# Fitting a nanobody to a DUF7696 family protein

The starting design is a 118-residue nanobody that sits against a helical surface of its target, a DUF7696 family protein from Burkholderiaceae. Nothing here is measured: every structure and every effect on binding is a model's prediction.

Target sequence: MLLKNNLDTRIAEVIRSRISEERAYFDTSSPQWREQCEAADAATRTERERGVLLSHITETRGHATAERISRNAEAYRKSAIFFLETVSKRPRGGLLTFSANC

Starting design: QVQLQESGGGLVQAGGSLRLSCAASAAGLTISVMGWYRQAPGKERAAAAAAFDGGGTDAADSVKGRFTISRDNAKNTVYLQMNSLKPEDTAVYYCAALAYSSSNTRYWGQGTQVTVSS

This is the structural model for those sequences.
Amino acid sequence: MLLKNNLDTRIAEVIRSRISEERAYFDTSSPQWREQCEAADAATRTERERGVLLSHITETRGHATAERISRNAEAYRKSAIFFLETVSKRPRGGLLTFSANC
Amino acid sequence: QVQLQESGGGLVQAGGSLRLSCAASAAGLTISVMGWYRQAPGKERAAAAAAFDGGGTDAADSVKGRFTISRDNAKNTVYLQMNSLKPEDTAVYYCAALAYSSSNTRYWGQGTQVTVSS
Repeated sequence: MLLKNNLDTRIAEVIRSRISEERAYFDTSSPQWREQCEAADAATRTERERGVLLSHITETRGHATAERISRNAEAYRKSAIFFLETVSKRPRGGLLTFSANC
Repeated sequence: QVQLQESGGGLVQAGGSLRLSCAASAAGLTISVMGWYRQAPGKERAAAAAAFDGGGTDAADSVKGRFTISRDNAKNTVYLQMNSLKPEDTAVYYCAALAYSSSNTRYWGQGTQVTVSS
């Protein structure tokens, strides 16, 4: 029986690979890129952790910003779940940290 | 709960085009993703392209620029326009859907054969 943690780990791995690939096509100093990184970070968290993060963003930066990040995080998750069977077995490693410097 | 009907497969020469269609019926469920997987002979089934209920799309690197997916939410139908086909695109193409609130369960069509001859 597969543990739920294995599936969540695979989803997060796909999301990290995807944002790493997207980096090549963004101005990584832009606010848009930073928001994309925040969405990817939110998408890799558990449902509880994501909820806490989005509540904090709502309090500090407003509902509209939190909604954009939430929608983009859901898009990352939907895509990752759909594409799980095509993910490279060994995503290219990088010392990517989420938030402002992904 | 979700039934998917594919159409549009066939035989085509390299460089040619095909258009696949898939209609979904989903009583009481919101379909969050519709898209296409493909399985070449002797290979694992792999996702090719997806369209989201919010309007975005995604595609595998191997088909980007050649395949275009579109979705008509009113008809619960997804279309895959396949251009510049290569022999490597030969596969059974399966329509697939994810239902939003059911643990992301994947639903499958029966598949349609696409054969690209050189």

Numbering runs sequentially along each chain, without an antibody scheme. The binder's V33, Y37, A47, A50, A96 and L98 gather around target F82, so framework and CDR loops share the interface. In CDR2, F52 rests against target K78 and S79, while D53 and D58 form salt bridges with target K78 and R18, respectively. Each candidate is compared with the parent sequence, meaning the best design so far.

## Candidate 1

Can D53Q with R106S be regarded as beneficial for engaging the target? No, the pair is predicted to be highly detrimental.

In the parent sequence, D53 pairs with target K78, and R106 in CDR3 hydrogen-bonds to the backbone of target I81. Glutamine lacks the charge and serine the reach, so either could matter. The candidate has no reliable placement on the target.

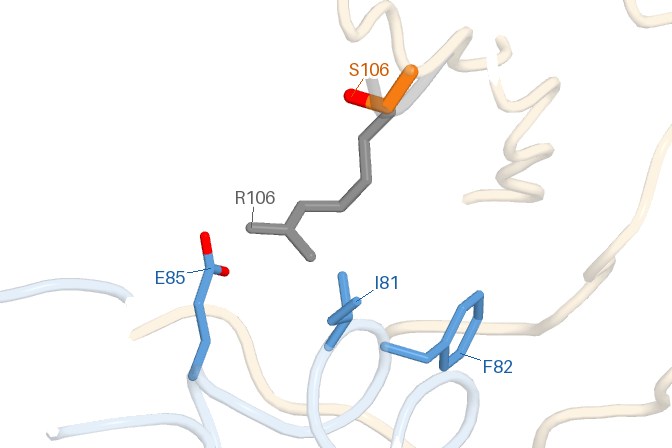
R106S overlaid on the parent's pose near target I81, F82 and E85, with the old side chain gray, the new one orange and target residues blue. Dashes in these pictures mark polar contacts in a single prediction; a bond that most other predictions lack is treated as absent in the text.

## Candidate 2

What happens to binding if we go with V33F, D58A and R106K? It is predicted to get much weaker.

Alanine cannot reproduce D58's salt bridge to target R18 or its hydrogen bond to target S79. That is a plausible cost, but the binder's contacts from V33 and R106 are also at stake, and no trustworthy structure separates the effects.

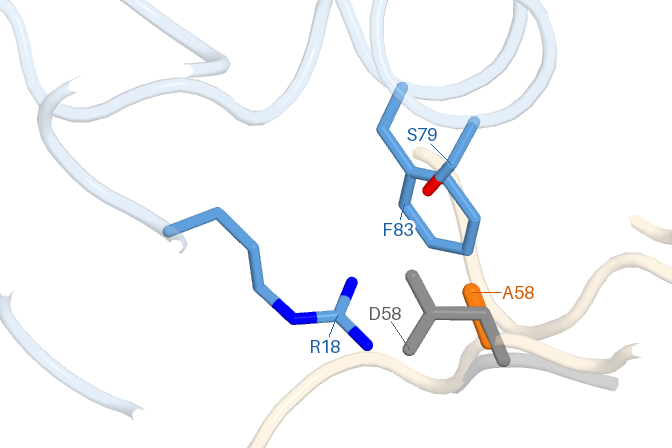
D58A overlaid on the parent's pose, with target R18, S79 and F83.

## Candidate 3

If V33I and N104Y were the only differences from the parent sequence, would binding remain the same? No, it would be expected to increase.

In CDR1, I33 keeps valine's contacts with target K78 and F82 and adds I81. In CDR3, N104 only grazes target I81, whereas tyrosine lies against target L7, I11 and I81. Covering more hydrophobic surface probably helps, even as the binder's S32 and A96 lose some packing. Both mutations carry forward into the new parent sequence.

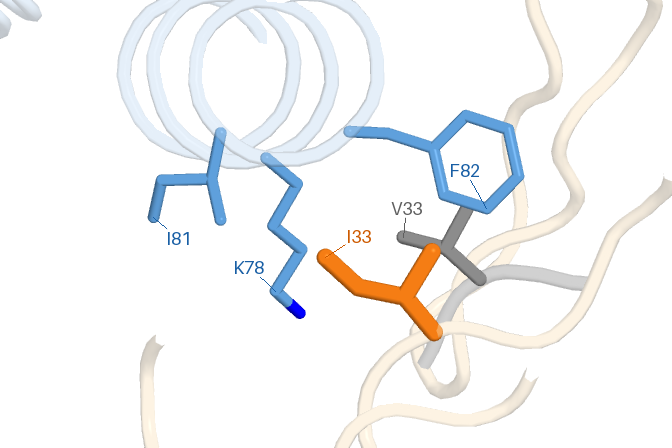
V33I beside target K78, I81 and F82.

## Candidate 4

True or false: the D53M, G54R, Y100R candidate binds less tightly than the parent sequence. True, it is predicted to bind far less tightly.

All three positions lie near target K78, though only D53 forms a salt bridge with it. Removing that acid and adding two arginines may turn attraction into repulsion. No dependable pose emerges.

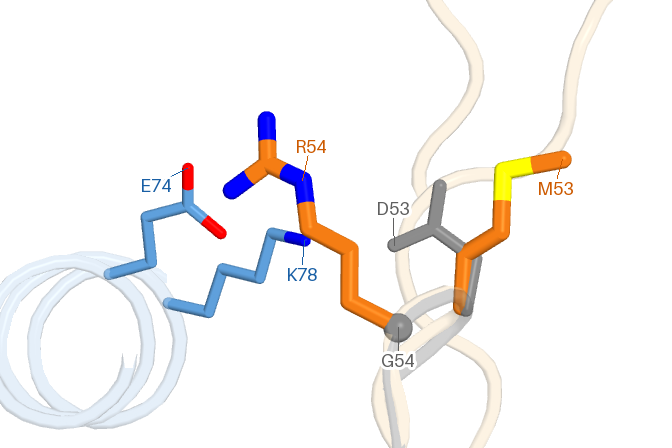
G54R and D53M on the parent's pose, with target E74 and K78.

## Candidate 5

What's the verdict on A50S, D53A and D58P? Very unfavourable, with much weaker predicted binding.

CDR2 gives up the acids that pair with target K78 and R18, while a hydroxyl arrives where A50 meets target F82. Proline may also strain the backbone. With the complex uncertain, these explanations remain inferences.

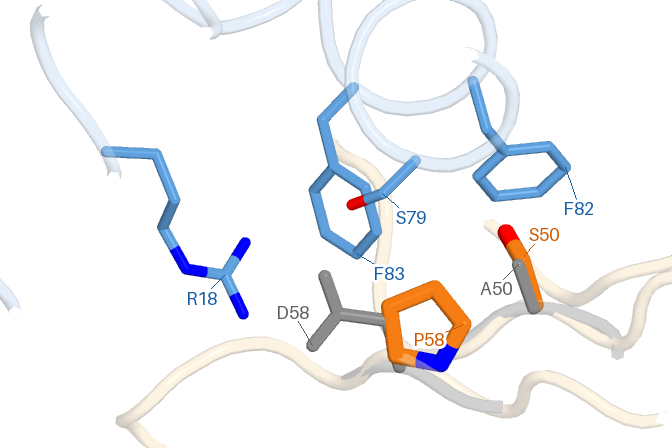
D58P and A50S on the parent's pose, with target R18, S79, F82 and F83.

## Candidate 6

Is M34I with A96L and Y100S something I'd regret ordering, binding-wise? Not really; predicted binding is about unchanged.

L96 presses against target F82, which alanine only brushes, and position 34 stays marginal. S100 loses tyrosine's faint contact with target K78, while the binder's Y37 gains a hydrogen bond to the backbone of target E85. The added contacts bring no evident net benefit, so the parent sequence stays.

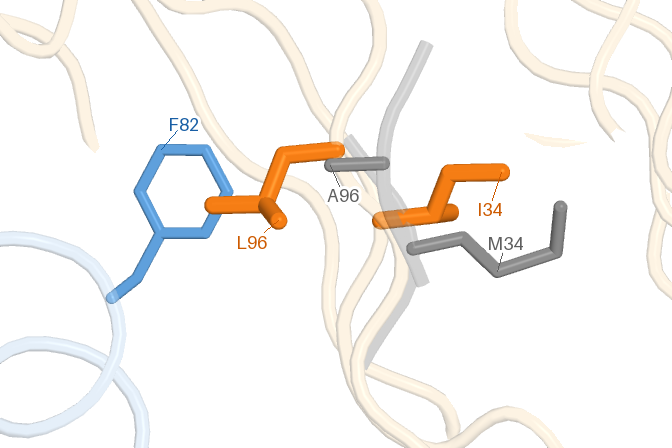
A96L and M34I around target F82.

## Candidate 7

Can I33F with D58N be considered beneficial? No, the modelled effect is strongly detrimental.

Asparagine resembles D58 in shape but cannot form its salt bridge with target R18. Phenylalanine may fit poorly where I33 meets target K78, I81 and F82. No credible pose shows which matters more.

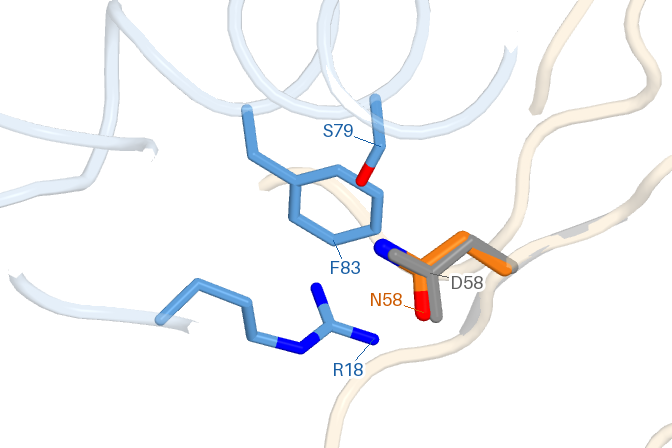
D58N superimposed on the parent's pose, with target R18, S79 and F83.

## Candidate 8

What happens if we choose D58N, Y100V and Y104M? Predicted binding falls sharply.

The charge facing target R18 disappears again, along with the ring covering target L7, I11 and I81. Since Y100 hardly reaches the target, those losses seem the likelier causes, although the candidate's placement is unresolved.

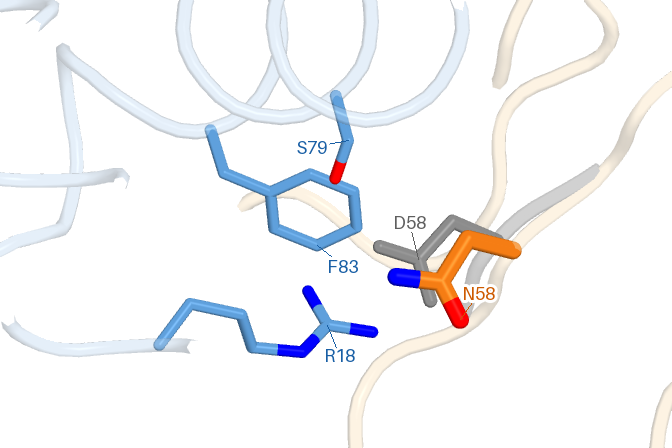
D58N on the parent's pose, near target R18, S79 and F83.

## Candidate 9

If only A96M and R106M were changed, would binding remain the same? No, it would be expected to decrease greatly.

In the current parent sequence, R106 bonds to the backbone of target I81 and forms a salt bridge with target E85. Methionine's side chain can do neither. Position 96 accepts leucine in candidate 6, which points tentatively to R106M, but there is no reliable pose to check.

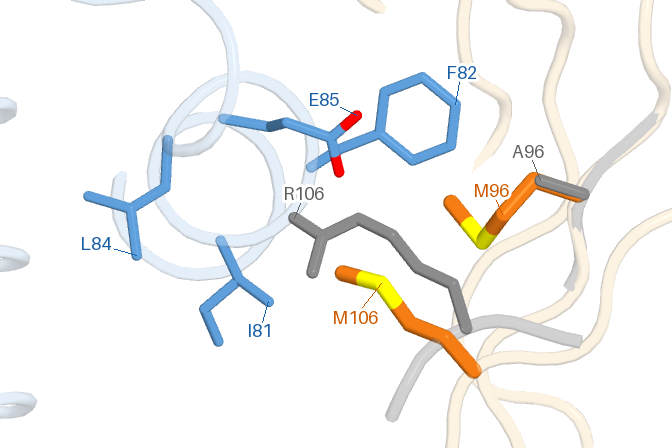
R106M and A96M on the parent's pose, with target I81, F82 and E85.

## Candidate 10

True or false: S32W, G54K and Y104R together loosen binding. True, and by a large predicted margin.

The binder's S32 and G54 sit at the fringe of target K78, where bulk or positive charge may be unwelcome. Arginine also seems a poor substitute for Y104 against hydrophobic target L7, I11 and I81. The new contacts cannot be read with confidence.

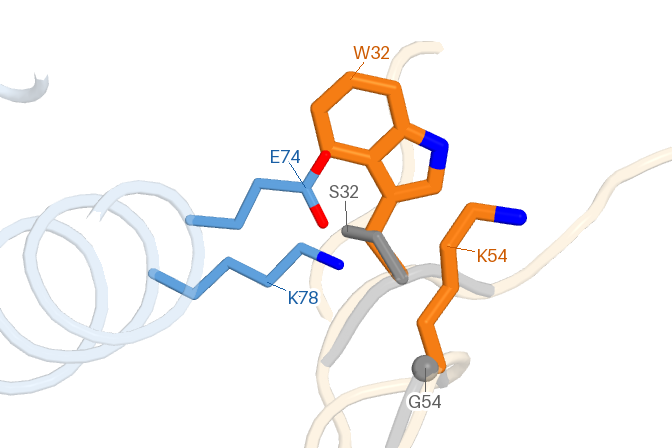
S32W and G54K on the parent's pose, with target E74 and K78.

## Candidate 11

What's the verdict on I33F, G35V and A96Y? Unfavourable, with far weaker computed binding.

I33 lies against target F82, and G35 and A96 just reach it. Enlarging all three may crowd the space that receives this ring, which would fit the lack of a convincing complex.

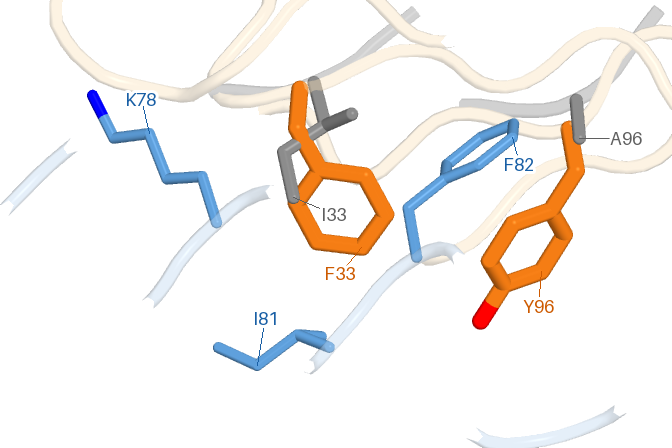
I33F and A96Y on the parent's pose, with target K78, I81 and F82.

## Candidate 12

Would I regret ordering I33F, L98E and Y104S? Probably; predicted binding gets much worse.

The binder shifts. F33 retains only target F82 as a partner, and S104 has no stable contact. E98 trades leucine's packing against target F82 for a salt bridge with target K78, while D53 loses its own. New hydrogen bonds form too, but apparently cannot offset the lost hydrophobic contact.

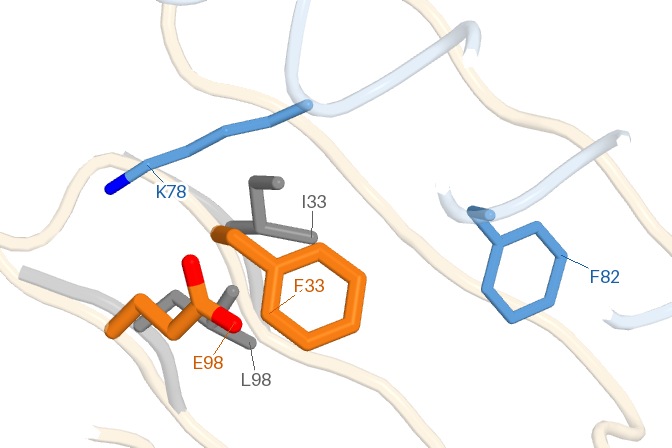
I33F and L98E near target K78 and F82, with the parent overlaid on the new pose.

## Candidate 13

Can I33F, Y104S and R106K be regarded as beneficial? No, they are predicted to be detrimental, though less severely than the previous set.

K106 preserves the bonds to target I81 and E85, suggesting that lysine can do much of arginine's job. F33 touches target I81 and F82 but loses K78, S104 only skims target L7 and I81, and the binder's L98 loses its packing against target F82. Poorer packing is the likely cost.

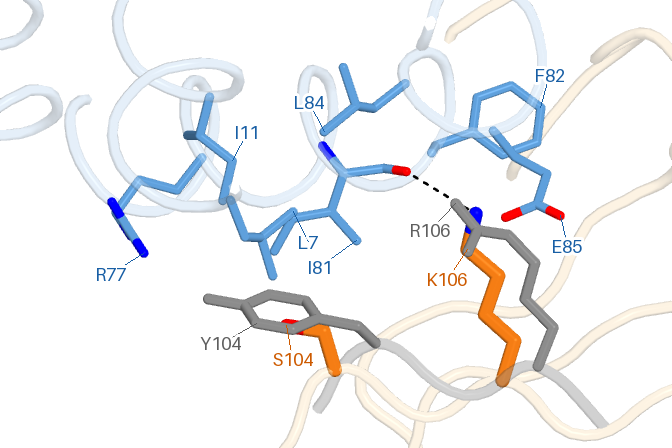
R106K and Y104S with target L7, I11, I81 and E85.

## Candidate 14

What happens to binding with F52Y, Y104R and R106Y? It gets much weaker in the prediction.

Swapping the two CDR3 residues puts a charge by hydrophobic target L7, I11 and I81 and removes the charge facing target E85, probably spoiling both matches. Without a dependable pose, the effect of a hydroxyl at position 52, near target A75, K78 and S79, is unclear.

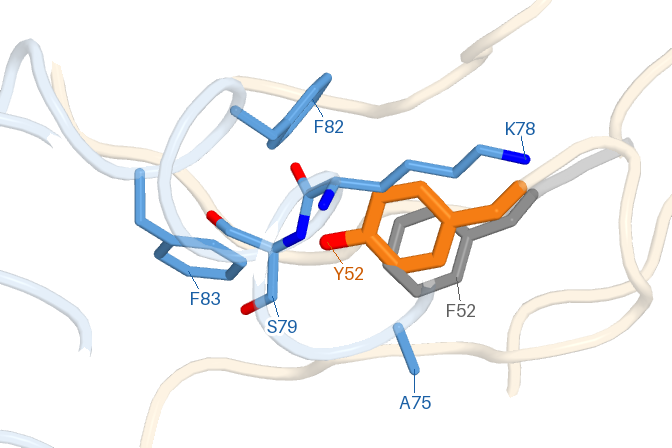
F52Y on the parent's pose, with target A75, K78 and S79.

## Candidate 15

If G35D, D58K and R106L were the only differences, would binding hold steady? No, it would be expected to drop steeply.

Lysine puts a like charge opposite target R18, leucine cannot pair with target E85, and aspartate risks burying a charge beside target F82. Any of these could explain why no convincing arrangement appears.

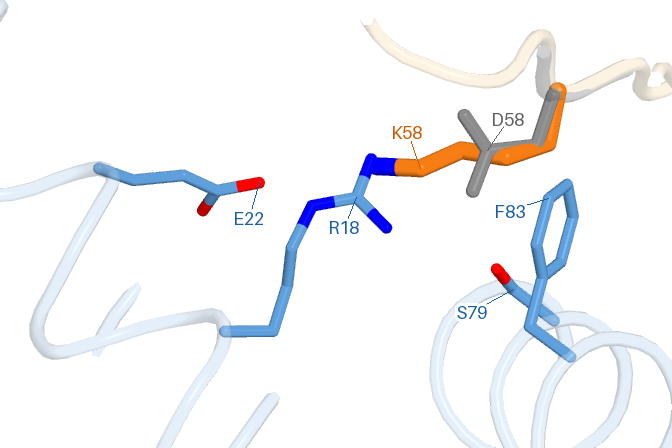
D58K on the parent's pose, with target R18, E22, S79 and F83.

## Candidate 16

True or false: the A50T, F52Y, D53T candidate binds less tightly than the parent sequence. True, its predicted affinity is far lower.

T53 cannot keep the salt bridge to target K78. The other mutations add bulk and polarity where CDR2 rests against target A75, K78, S79 and F82. Both changes may hurt, but the structure is too uncertain to tell.

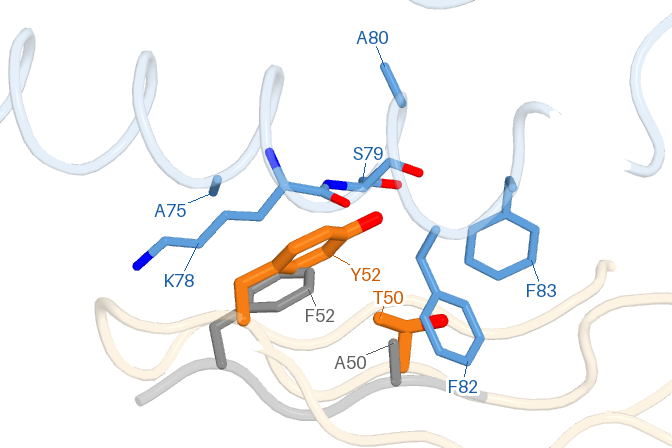
F52Y and A50T on the parent's pose, with target A75, K78, S79 and F82.

## Candidate 17

What's the verdict on S32D, F52W and L98V? Favourable: predicted binding improves.

Where S32 hardly reaches target K78, D32 lies against it and forms a salt bridge, while D53 gives up its own. W52 keeps phenylalanine's contacts with target A75, K78 and S79 and extends to E74. The smaller V98 only brushes target F82, but A96 now packs there. Elsewhere, S102 meets target K4, Y104 hydrogen-bonds to target R77, and D58 loses its packing against target F83.

The relocated acid and broader ring plausibly help, though no mutation is isolated. All three enter the new parent sequence.

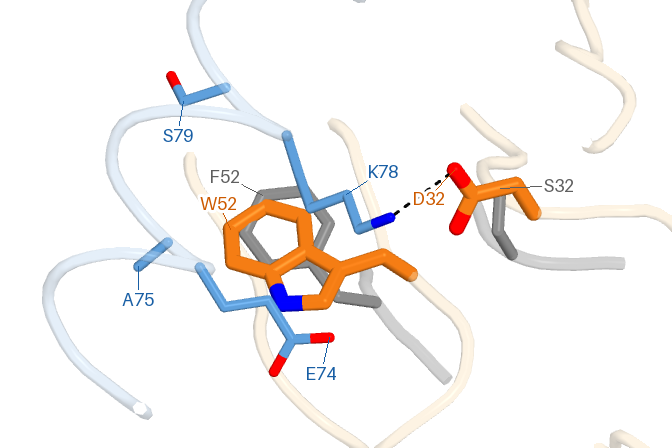
F52W and S32D with target E74, A75, K78 and S79.

## Candidate 18

Is G35S with S102A and S103D an order I'd regret? Probably; modelled binding gets far worse.

Serine adds a side chain next to target F82, A102 removes a hydroxyl near target K4, and D103 brings charge toward target L7. Crowding at position 35 is possible, but the pose is uncertain, and these light contacts do not readily explain so large a drop.

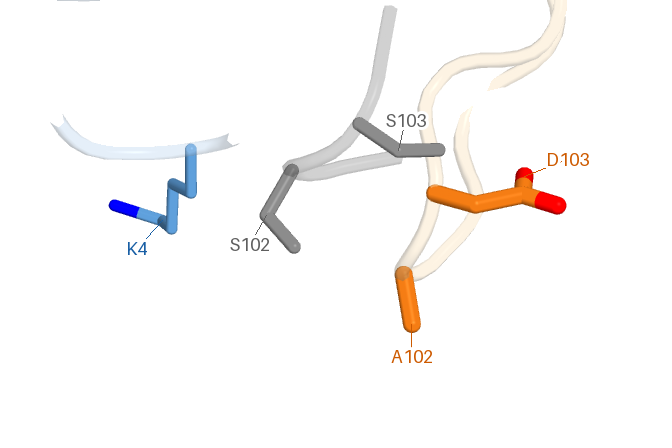
S102A and S103D on the parent's pose, with target K4.

## Candidate 19

Can G35N, S102D and Y104Q be counted as beneficial? No, they are computed to be highly detrimental.

Y104 now covers target L7, I11 and I81 and hydrogen-bonds to target D8 and R77, a combination glutamine is unlikely to match. N35 may crowd target F82. D102 could in principle attract target K4, but no reliable complex supports that pairing.

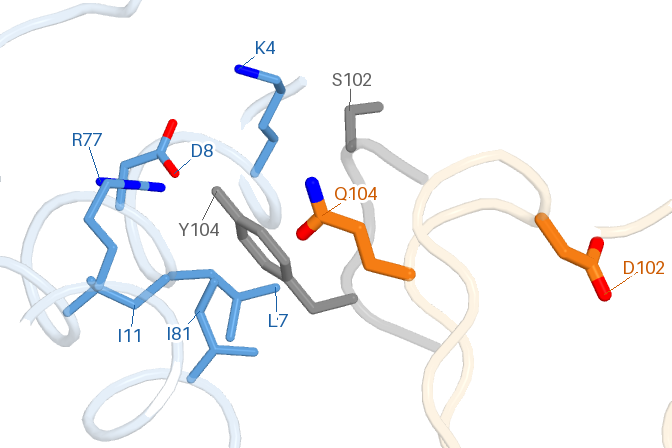
Y104Q and S102D on the parent's pose, with target K4, L7, D8, I11, R77 and I81.

## What this target wants from a binder

The best design is candidate 17, which carries S32D, V33I, F52W, L98V and N104Y. It is predicted to bind far better than the starting design, with a confidently modelled interface.

Final design: QVQLQESGGGLVQAGGSLRLSCAASAAGLTIDIMGWYRQAPGKERAAAAAAWDGGGTDAADSVKGRFTISRDNAKNTVYLQMNSLKPEDTAVYYCAAVAYSSSYTRYWGQGTQVTVSS

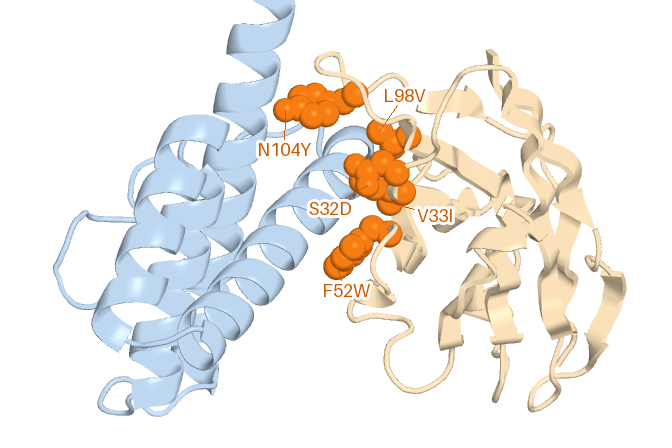
The final complex, with the target pale blue, the binder pale orange and side chains that differ from the start as orange spheres.

Because mutations always arrive in groups, preferences at single positions are inferred. The predictions favour a largely hydrophobic cradle for target F82, built from the binder's I33, Y37, A47, A50 and A96. They also favour aromatic rings alongside it: W52 against the target helix from E74 to S79, and Y104 across target L7, I11 and I81, with hydrogen bonds to target D8 and R77.

Around that core, the predictions favour complementary charges: an acid at binder position 58 for target R18, a basic residue at 106 for target E85, and an acid for target K78, supplied first by D53 and finally by D32.

They disfavour combinations that remove those charges, replace Y104, put phenylalanine at binder position 33 or a positive charge at 54, or give G35 a side chain. Leucine at binder position 96 and serine at 100 appear tolerated, without a predicted gain.